Client: The target is GTP 3',8-cyclase from Bacillota, and the chain may be one domain of it: MKDQYNREISYMRISVTDRCNYRCEYCMPEGGVDKCEHDEIISLEEIVRIVKSAAKFGIKKIRITGGEPLVRKGIVHLCEEIGKISGIEEICITTNGSLLKDIAKDLKAAGVNRINFSLDTLDPEKYKQITRWGNLEKTLEGIKAAIDLGFKIKINSVLIGGFNEEDVVKLIDLTKDNDIQVRFIELMKIGETRNWDESSFISNTKVLELVPELEEYGVQGVAKTYKIPGHKGTVGLISPVSSCFCEACNRIRLTSDGKLKSCLHSKGEIDLNNLSDLELDEKMQQAIYEKPKSHHLDEGYTETDRSMNRIGG
The starting binder is a 71-residue minibinder: RLYFFFFRRFASFATEAEAEELFDAFYNGDESKFERLLDELLRQGRLSEEEYNDFMKQFLYIWEFRDADDV

Folding the sequences together gives this model.
């Protein structure tokens, strides 16, 4: 189905939980019941009902996320049920990978086609620092299991100055023997107040400086794609300026508490809780058709940054 | 331990405990929690509407591309 701006809306992001498996002292996982916010999370059966409605209006690709989606009990069953829905062509999971090794085979059998990993460092101590006590070895085991099972894999790294500059070469080395994409996401600069630490910003051009062997390989969506000759995989570079995703925005988002969001720039949301099937279909169609043009993100970011940068200092 | 760019920025308007929760939600892609925490700080007058929008914009941008298929 096309929206009011003639865009094909084919992608739905679904947050299946608001929890992460990286330590939460306040939650007592081994003897405790799930007391934290569990009652605010939509059921798996309701997610399936919502996806069935979305598929009627042209949603073909489901991306499962959350805090860490693999902590959600019944995640394999959810993927199985989504895979049965006529019109759904692809199921992707975005994960930190730490719980993946033991269920990757079941996820593949359930119809999951692609796994996107969030991985910003290959240094165990830096990994522990940024993930708040995460275990890098478990994540690496999950990545290996996914490679061995033949998933389509992307590894996404946010460039953070003073943190992961030294990891760029090591992350790219993963493309040597593996047919995967490693993507580097450049941060947006938000405002120019005295309180911003600009040393944390790294331009994507730094990647090309650190690995001069990278050769242009084309464009895939909003990512400029590069390849080291002889490597099996590729490297993608994503920046706010080069990411005119407003014009190619083809997605809607379901939050873990049952709210549908169709705009990246506003708080506009549609509550899908407690709707009949007819009401759900009406709200779904409305959300897709009335999806706002996200032109403001590109204009606001680019215009604001350039104006503030040109104010004589 | 969490003293890099985003944690320091969150700690400028939030308690250390609130900043840890904001950072955890931000880094792990927990949109509902991140938005709820920012909404409460905005309601309490501890965060301006401009700051709220900037943080949500950065969050949504990062997770759009961590999650996105670049077809």
């Amino acid at each position: 189905m096309k929206d009011q701006y003639n865009r094909e809306i084919s992608y739905m992001r679904i947050s299946v939980t608001d929890r992460c498996n990286y330590r939460c002292e306040y939650c007592m996982p081994e003897g405790g019941v799930d007391k934290c916010e569990h009652d605010e999370i939509i059921s798996l059966e309701e997610i399936v009902r919502i996806v069935k409605s979305a598929a009627k209006f042209g949603i073909k690709k489901i991306r499962i996320t959350g805090g860490e989606p693999l902590v959600r009990k019944g995640i394999v069953h959810l993927c199985e049920e989504i895979g049965k829905i006529s019109g759904i062509e692809e199921i992707c999971i975005t994960t930190n990978g730490s719980l993946l090794k033991d269920i990757a085979k079941d996820l593949k059998a359930a119809g999951v086609n692609r796994i996107n990993f969030s991985l910003d460092t290959l240094d165990p101590e830096k990994y522990k620092q940024i993930t708040r006590w995460g275990n890098l070895e478990k994540t690496l085991e999950g990545i290996k299991a996914a490679i061995d099972l033949g998933f389509k894999i992307k590894i996404n790294s946010v460039l953070i100055g003073g943190f992961n500059e030294e990891d760029v070469v090591k992350l790219i080395d993963l493309t040597k023997d593996n047919d995967i994409q490693v993507r580097f996401i450049e941060l947006m600069k938000i405002g120019e107040t005295r309180n911003w630490d600009e040393s944390s910003f790294i331009s994507n051009t730094k990647v090309l400086e650190l690995v001069p062997e990278l050769e242009e390989y084309g464009v895939q969506g909003v990512a400029k794609t590069y390849k080291i000759p002889g490597h099996k995989g590729t490297v993608g570079l994503i920046s706010p300026v080069s990411s005119c995703f407003c014009e190619a925005c083809n997605r809607i988002r379901l939050t873990s508490d049952g709210k549908l969001k169709s705009c990246l720039h506003s708080k506009g949301e549609i509550d899908l809780n407690n709707l009949s099937d007819l009401e759900l279909d009406e709200k779904m169609q409305q959300a897709i058709y009335e999806k706002p043009k996200s032109h403001h993100l590109d204009e606001g970011y680019t215009e604001t940054d350039r104006s503030m940068n040109r104010i004589g200092g | 331990r969490l003293y890099f760019f985003f944690f320091r920025r969150f700690a400028s308007f939030a308690t250390e405990a609130e900043a840890e929760e904001l950072f955890d939600a931000f880094y792990n892609g927990d949109e509902s929690k991140f938005e709820r925490l920012l909404d409460e700080l905005l309601r309490q007058g501890r965060l301006s509407e401009e700051e709220y929008n900037d943080f949500m914009k950065q969050f949504l941008y990062i997770w759009e591309f961590r999650d996105a298929d670049d077809v």
Where on the target does it sit, and how does it hold on?

Consultant: It sits over a pocket with mixed chemistry. The target offers a basic group (Arg13, Lys61, Arg63, Arg114, Lys152, Lys154, Arg251, Arg253, Lys261), a greasy area (Ile130, Ile185, Leu187, Met188, Val222, Ile238, Phe245) and a few acids, notably Asp18 and Asp120. The binder's helix 1 lays Phe5 and Phe6 on the target's Trp196 and Leu187. Its helix 2 brings Tyr27 to Asp120, and its helix 3 points Glu31 at Arg13, Arg253 and Lys261. The end of helix 4 and the tail after it, residues 64 to 71, reach in among the basic residues. Everything here, poses and effects alike, is a plausible but unverified prediction from a structural model, and nothing has been measured.

Client: First trial: Gly29Trp, in the loop after helix 2. True or false: the binder no longer binds as well as the working design.

Consultant: True, it is predicted to bind less well, so the working design stays as it is. Gly29 only grazes the target's Arg13 and Gly66. Trp29 adds light touches on Gly67 and Ser118, but the pose shifts. The binder's Tyr27 loses its hydrogen bond to Asp120, and Asp30 no longer packs against Asp18. Probably the large ring is too bulky for this spot and disturbs its neighbours.

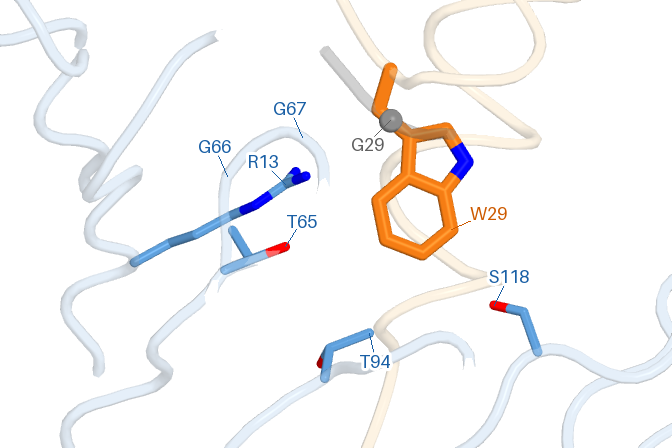
Gly29Trp, with the old side chain in gray, the new one in orange and the target's Arg13, Thr65, Gly66, Gly67, Thr94 and Ser118 in blue. These views use one predicted model apiece and draw its polar contacts as dashes; the description keeps to bonds found in a majority of the models.

Client: Next, Glu64Ser on helix 4. Is it predicted to strengthen or weaken binding?

Consultant: Neither; predicted binding stays about the same, and the change is not carried forward. Glu64 makes a salt bridge with the target's Arg251. Ser64 has no charge to offer, though its backbone hydrogen-bonds to Arg251. Binder Tyr52 also loses its packing on Lys267. The contacts don't show what makes up for the lost salt bridge; perhaps it contributes little in the first place.

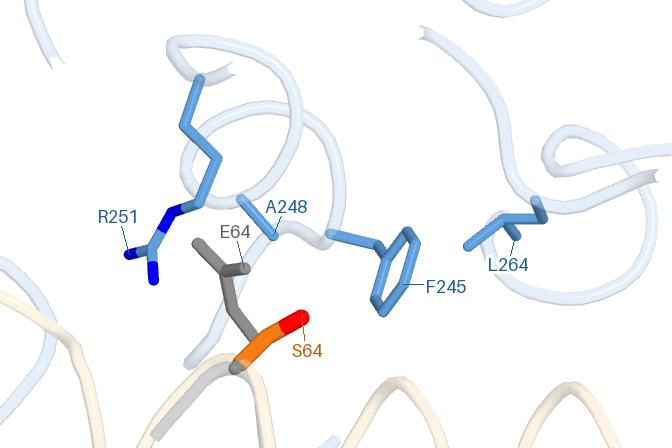
Glu64Ser beside the target's Phe245, Ala248, Arg251 and Leu264.

Client: I'm planning to introduce four changes together: Glu31Asn/Glu35Met on helix 3 and Asp54Ala/Phe65Leu on helix 4. What happens to binding?

Consultant: Binding is predicted to decrease, and the working design is kept. Glu31 gives up salt bridges with Arg13, Arg253 and Lys261, and Asn31 packs on Leu264 instead. Glu35 loses its salt bridge with Lys261, while Met35 rests on Leu264 and His265. Ala54 only brushes Ile190, where Asp54 packs. Leu65 still covers Ile185, Val222 and Ile238 but no longer reaches Ser243 or Phe245. The pose moves too, and Tyr27 lets go of Asp120. Losing two acids that face basic residues is a likely contributor, but the trial can't separate the four.

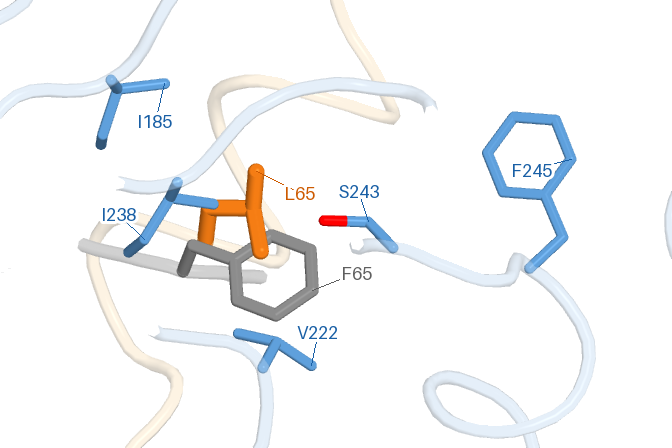
Phe65Leu, one of the four changes, with the target's Ile185, Val222, Ile238, Ser243 and Phe245.

Client: Another set: Asp24Asn on helix 2, Glu31Tyr on helix 3, and Tyr61Leu/Arg66Leu on helix 4. Affinity-enhancing or affinity-reducing?

Consultant: Expected to be reducing, so none of the four is kept. Asn24 loses the salt bridge with the target's Arg132. Tyr31 packs on Lys261 and hydrogen-bonds to the backbone of His265, but Glu31's three salt bridges are gone. Leu61 keeps Met188 and Pro240 and drops the hydrogen bond to the backbone of Glu186. Leu66 packs on Asn156, Arg183 and Ile185, without Arg66's salt bridge to Asp120 or its hydrogen bond to Ser118. Much of what disappears is polar, and greasy replacements probably can't stand in for it, though no single change can be blamed.

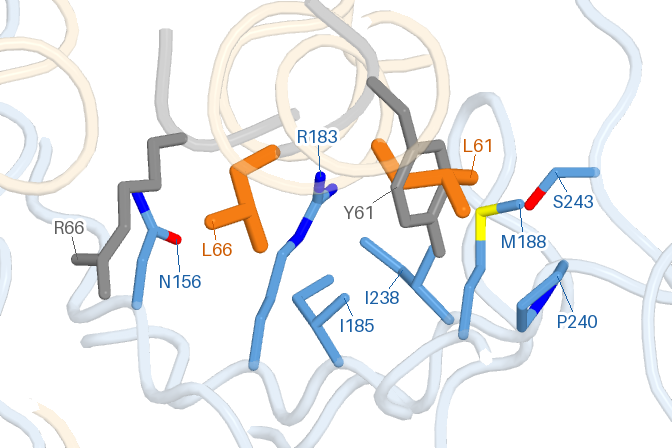
Tyr61Leu and Arg66Leu, with the target's Asn156, Arg183, Ile185, Met188, Ile238, Pro240 and Ser243.

Client: Now Leu60Asp/Tyr61His/Asp67Asn on helix 4 with Asp70Gln in the tail. Does this improve complementarity at the interface?

Consultant: No, predicted binding is essentially unchanged, and the working design carries on without them. Asp60 trades Leu60's packing on Leu264 for a salt bridge with the target's Arg253. His61 keeps most of Tyr61's contacts, including the hydrogen bond to the backbone of Glu186. Asn67 loses the salt bridge with Arg13 but still hydrogen-bonds to Thr94. Gln70 makes only light contact around Gln220. Gains and losses may roughly cancel, though the trial can't show how each change fares alone.

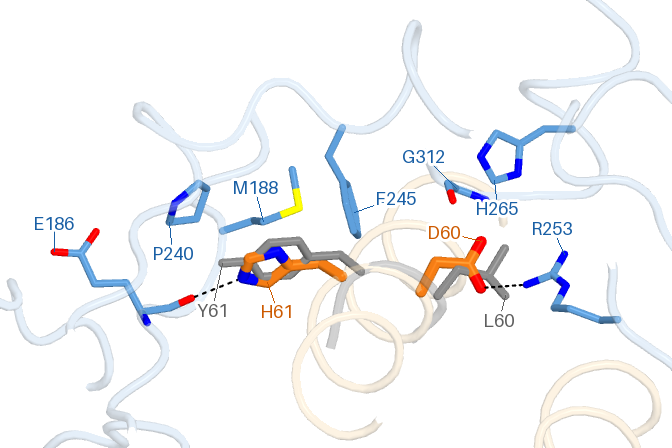
Leu60Asp and Tyr61His, with the target's Glu186, Met188, Pro240, Phe245, Arg253, His265 and Gly312.

Client: Rate Asp69Gln, in the tail: helps, hurts or neutral?

Consultant: Neutral, by prediction, and Asp69 stays. Asp69 has salt bridges with the target's Lys61 and Arg114 but also lies near Glu90, a like charge. Gln69 gives up both salt bridges, hydrogen-bonds to Arg114 and packs on Arg63, Cys92 and Arg114. An uncharged polar side chain probably offsets the lost attraction by keeping hold of Arg114 and easing the repulsion from Glu90.

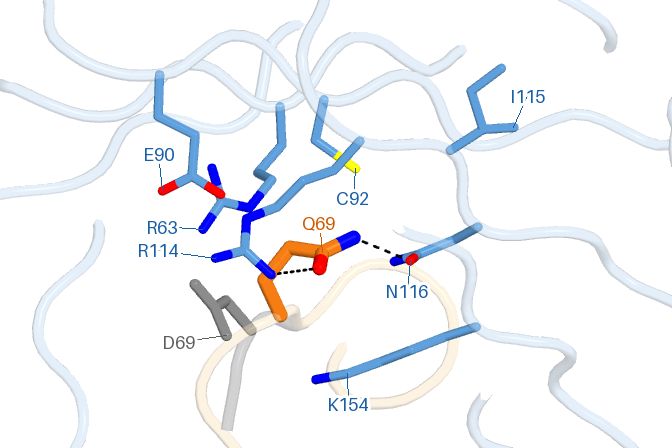
Asp69Gln among the target's Arg63, Glu90, Cys92, Arg114, Ile115, Asn116 and Lys154.

Client: Arg66Lys, near the end of helix 4. True or false: it binds less well than the working design.

Consultant: False; it is predicted to bind better, and Lys66 joins the working design. Arg66 has a salt bridge with the target's Asp120, a hydrogen bond to Ser118 and packing on Ser118 and Asn156. Lys66 loses the salt bridge and the packing on Ser118, but keeps the hydrogen bond to Ser118 and the backbone hydrogen bonds to Asn116 and Asn156. Elsewhere, the binder's Asp70 gains a salt bridge with Lys61 and a hydrogen bond to Tyr11. The slimmer side chain, still positively charged, possibly fits this polar pocket more easily.

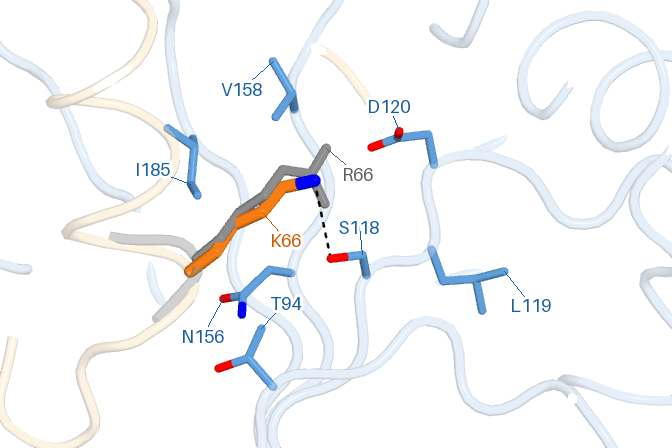
Arg66Lys, with the target's Thr94, Ser118, Leu119, Asp120, Asn156, Val158 and Ile185.

Client: On top of that, Tyr3Arg in the first loop with Asp54Ser/Gln58Glu/Lys66Ile on helix 4. Stronger or weaker?

Consultant: Predicted to be weaker, so Lys66 and the other three original residues remain. Residue 3 has no steady target contact before or after. Ser54 barely meets Ile190. Glu58 loses the hydrogen bond to the backbone of Met188. Ile66 packs on Asn156, Ile185 and Ile238 but can't replace the hydrogen bond to Ser118. The pose also shifts, and Asp67 loses its salt bridge with Arg13. A greasy residue 66 is a reasonable suspect, not a proven one.

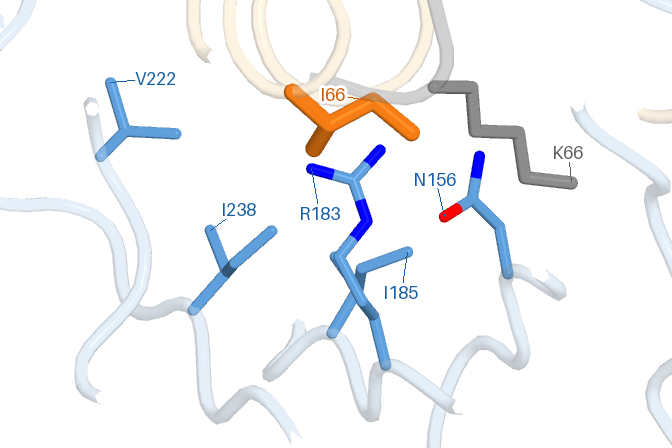
Lys66Ile, with the old binder laid onto the new pose and the target's Asn156, Arg183, Ile185, Val222 and Ile238.

Client: I'm planning to introduce Asn53Asp on helix 4. What happens to binding?

Consultant: Binding is predicted to stay put, and Asn53 is retained. Neither Asn53 nor Asp53 has a steady contact with the target, which fits the result. The differences are elsewhere: the binder's Ile62 and Asp67 pack on Leu187 and Thr94, while Asp39 loses a salt bridge with Lys267.

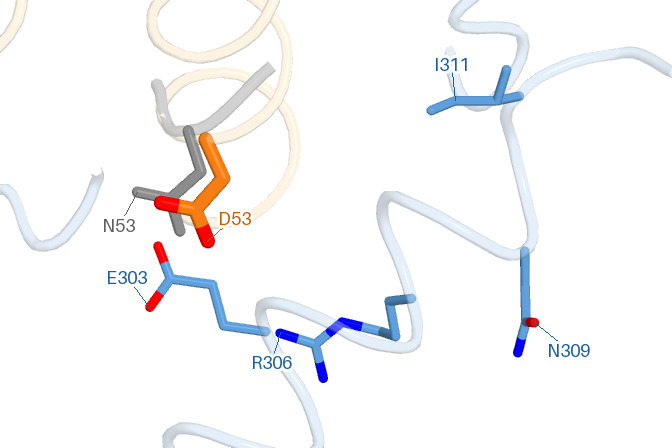
Asn53Asp, with the target's Glu303, Arg306, Asn309 and Ile311 nearby.

Client: Asp67Glu, at the end of helix 4: enhancing or reducing?

Consultant: Expected to be neither, so Asp67 stays. Both acids form a salt bridge with the target's Arg13. Asp67 hydrogen-bonds to Thr94, whereas the longer Glu67 hydrogen-bonds to Thr65 and packs on Arg13, Thr65 and Thr94. With the charge kept and one hydrogen bond swapped for another, little change is plausible.

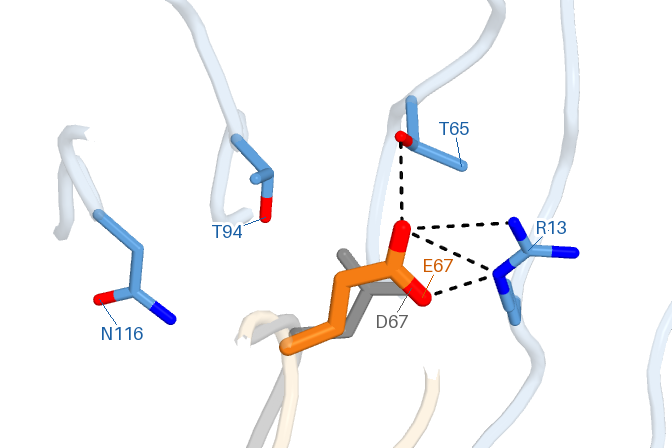
Asp67Glu, with the target's Arg13, Thr65, Thr94 and Asn116.

Client: Does Asp30Met, in the loop before helix 3, improve complementarity?

Consultant: Yes, predicted binding improves, and Met30 is carried forward with Lys66. Asp30 packs against the target's Asp18, another acid. Met30 covers Asp18, Arg19 and Cys20. In the shifted pose, the backbone of the binder's Lys33 also hydrogen-bonds to Asp18, though Glu31 and Asp39 each lose a salt bridge. The likely benefit is removing a negative charge beside Asp18 and putting a larger greasy surface there.

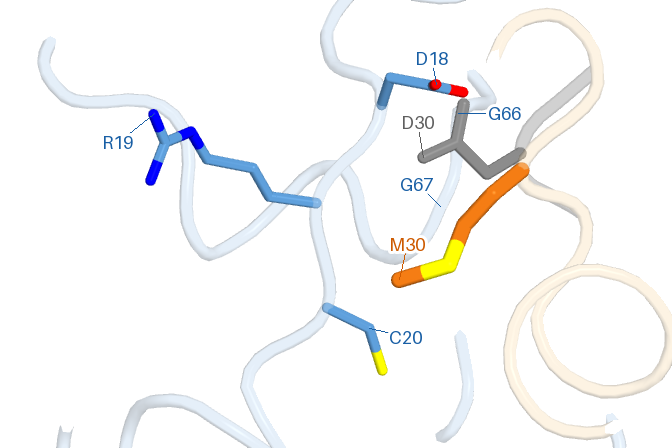
Asp30Met, with the target's Asp18, Arg19, Cys20, Gly66 and Gly67.

Client: Arg9Tyr on helix 1: helps, hurts or neutral?

Consultant: Neutral in the prediction, and Arg9 stays for now. Arg9 has no steady contact with the target. Tyr9 packs on Ile190, Gly191, Arg194 and Trp196 and hydrogen-bonds to the backbone of Gly191. Those additions look favourable, and the contacts don't explain why they bring no overall gain. Two small packing contacts, by the binder's Lys33 and Phe65, are lost as the pose moves.

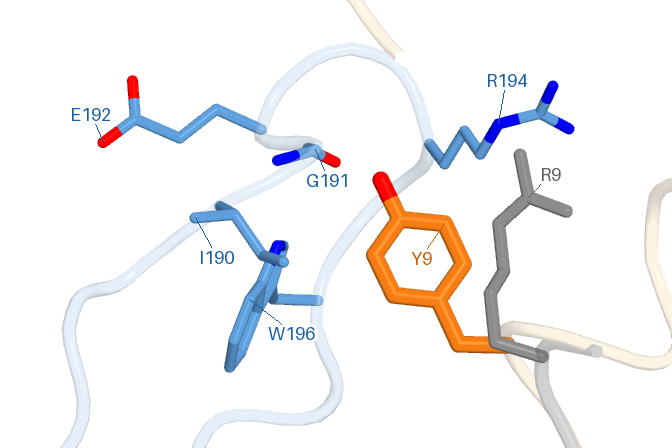
Arg9Tyr, with the target's Ile190, Gly191, Glu192, Arg194 and Trp196.

Client: Back to position 64, this time Glu64Gln. True or false: it binds less well than the working design.

Consultant: False; it is predicted to bind about as well, though not better, so Glu64 remains. In the current pose Glu64 has salt bridges with the target's Arg13 and Arg251. Gln64 loses both and packs on Leu264. As with Ser64 earlier, removing the charge costs little, which suggests that the acid isn't essential here.

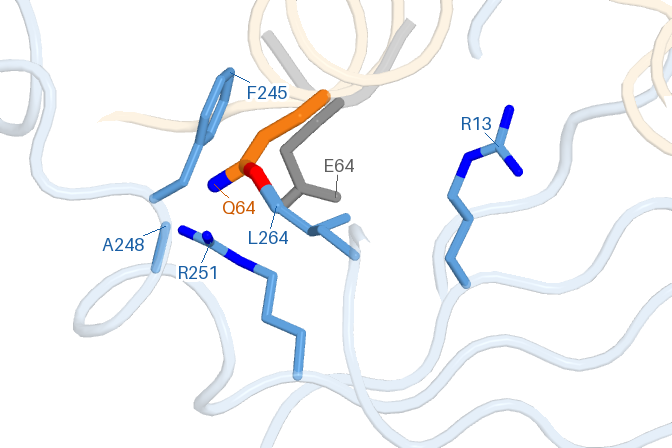
Glu64Gln, with the target's Arg13, Phe245, Ala248, Arg251 and Leu264.

Client: Arg9Tyr again, now with Glu50Arg/Asp67Ser on helix 4 and Val71Asp at the tail's end. Stronger or weaker?

Consultant: Predicted to be stronger, and all four changes enter the working design. Tyr9 packs on the target's Asn195 and Trp196. Arg50 barely meets Thr302. Ser67 loses Asp67's salt bridge with Arg13 but keeps packing there and a hydrogen bond to Thr94. Asp71 makes salt bridges with Arg114 and Lys152 and a hydrogen bond to Gln220, where Val71 has only slight contact. An acid among basic residues is an appealing explanation, but the trial doesn't isolate it. Arg9Tyr alone is neutral in the earlier trial.

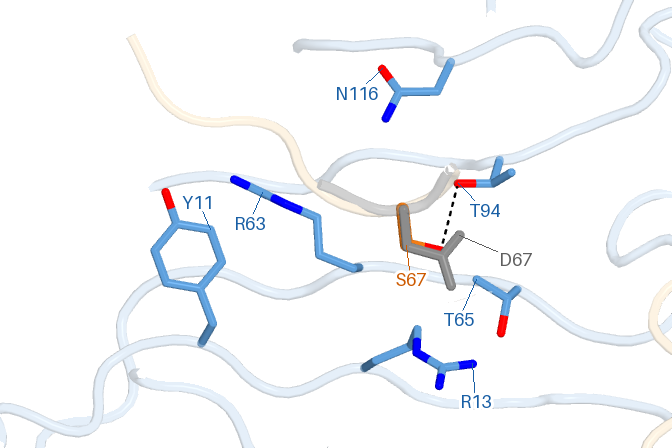
Asp67Ser, one of the four changes, with the target's Tyr11, Arg13, Arg63, Thr65, Thr94 and Asn116.

Client: Then Ser32Val, at the start of helix 3. What happens to binding?

Consultant: Binding is predicted to hold steady, and Ser32 stays. Either residue packs on the target's Asp18 and hydrogen-bonds to it through the backbone, so the side chain isn't needed for that bond. Val32 also packs on Asp257, while the binder's Phe65 loses its packing on Phe245.

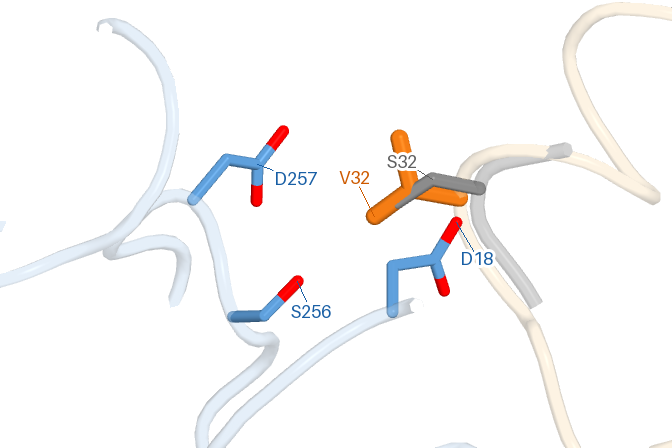
Ser32Val, with the target's Asp18, Ser256 and Asp257.

Client: Which design comes out on top?

Consultant: The one carrying Arg9Tyr, Asp30Met, Glu50Arg, Arg66Lys, Asp67Ser and Val71Asp. It is predicted to bind far better than the start, with a confident modelled interface, though whether it really binds is unknown.
Final sequence: RLYFFFFRYFASFATEAEAEELFDAFYNGMESKFERLLDELLRQGRLSEREYNDFMKQFLYIWEFKSADDD

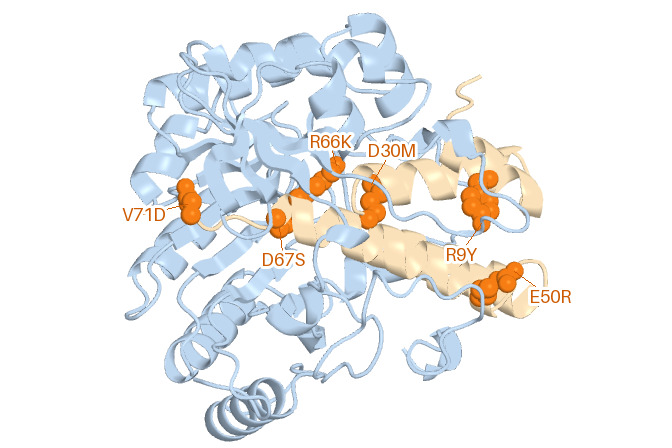
The whole final complex, with the target in pale blue, the binder in pale orange and the side chains that differ from the start as orange spheres.

Client: So what does this target want from a binder?

Consultant: The predictions favor matching each patch with its own chemistry. At binder position 66, by Asn156 and Ser118, they favor lysine over arginine; leucine and isoleucine appear there only in weaker combinations. At position 30, beside Asp18, a greasy methionine is favored over an acid.

The basic patch suits an acidic tail. In the final model, Asp69, Asp70 and Asp71 pair with Arg114, Lys152, Lys154 and Arg251. No single acid is shown to be indispensable, since Asp69Gln alone is neutral. Position 67 accepts several polar residues. Glu31 is worth keeping opposite Arg253 and Lys261, because both sets that replace it are weaker, though neither isolates it.

For the greasy areas, the final model uses aromatic residues: Phe4, Phe5 and Phe6 on helix 1 and the loop before it, and Tyr61 and Phe65 on helix 4. Tyr27 adds a hydrogen bond to Asp120.

What to avoid is a bulky residue at position 29, and probably greasy replacements where the binder makes polar contacts. Positions 32, 53 and 64 tolerate the changes tried, so they offer room to adjust other properties.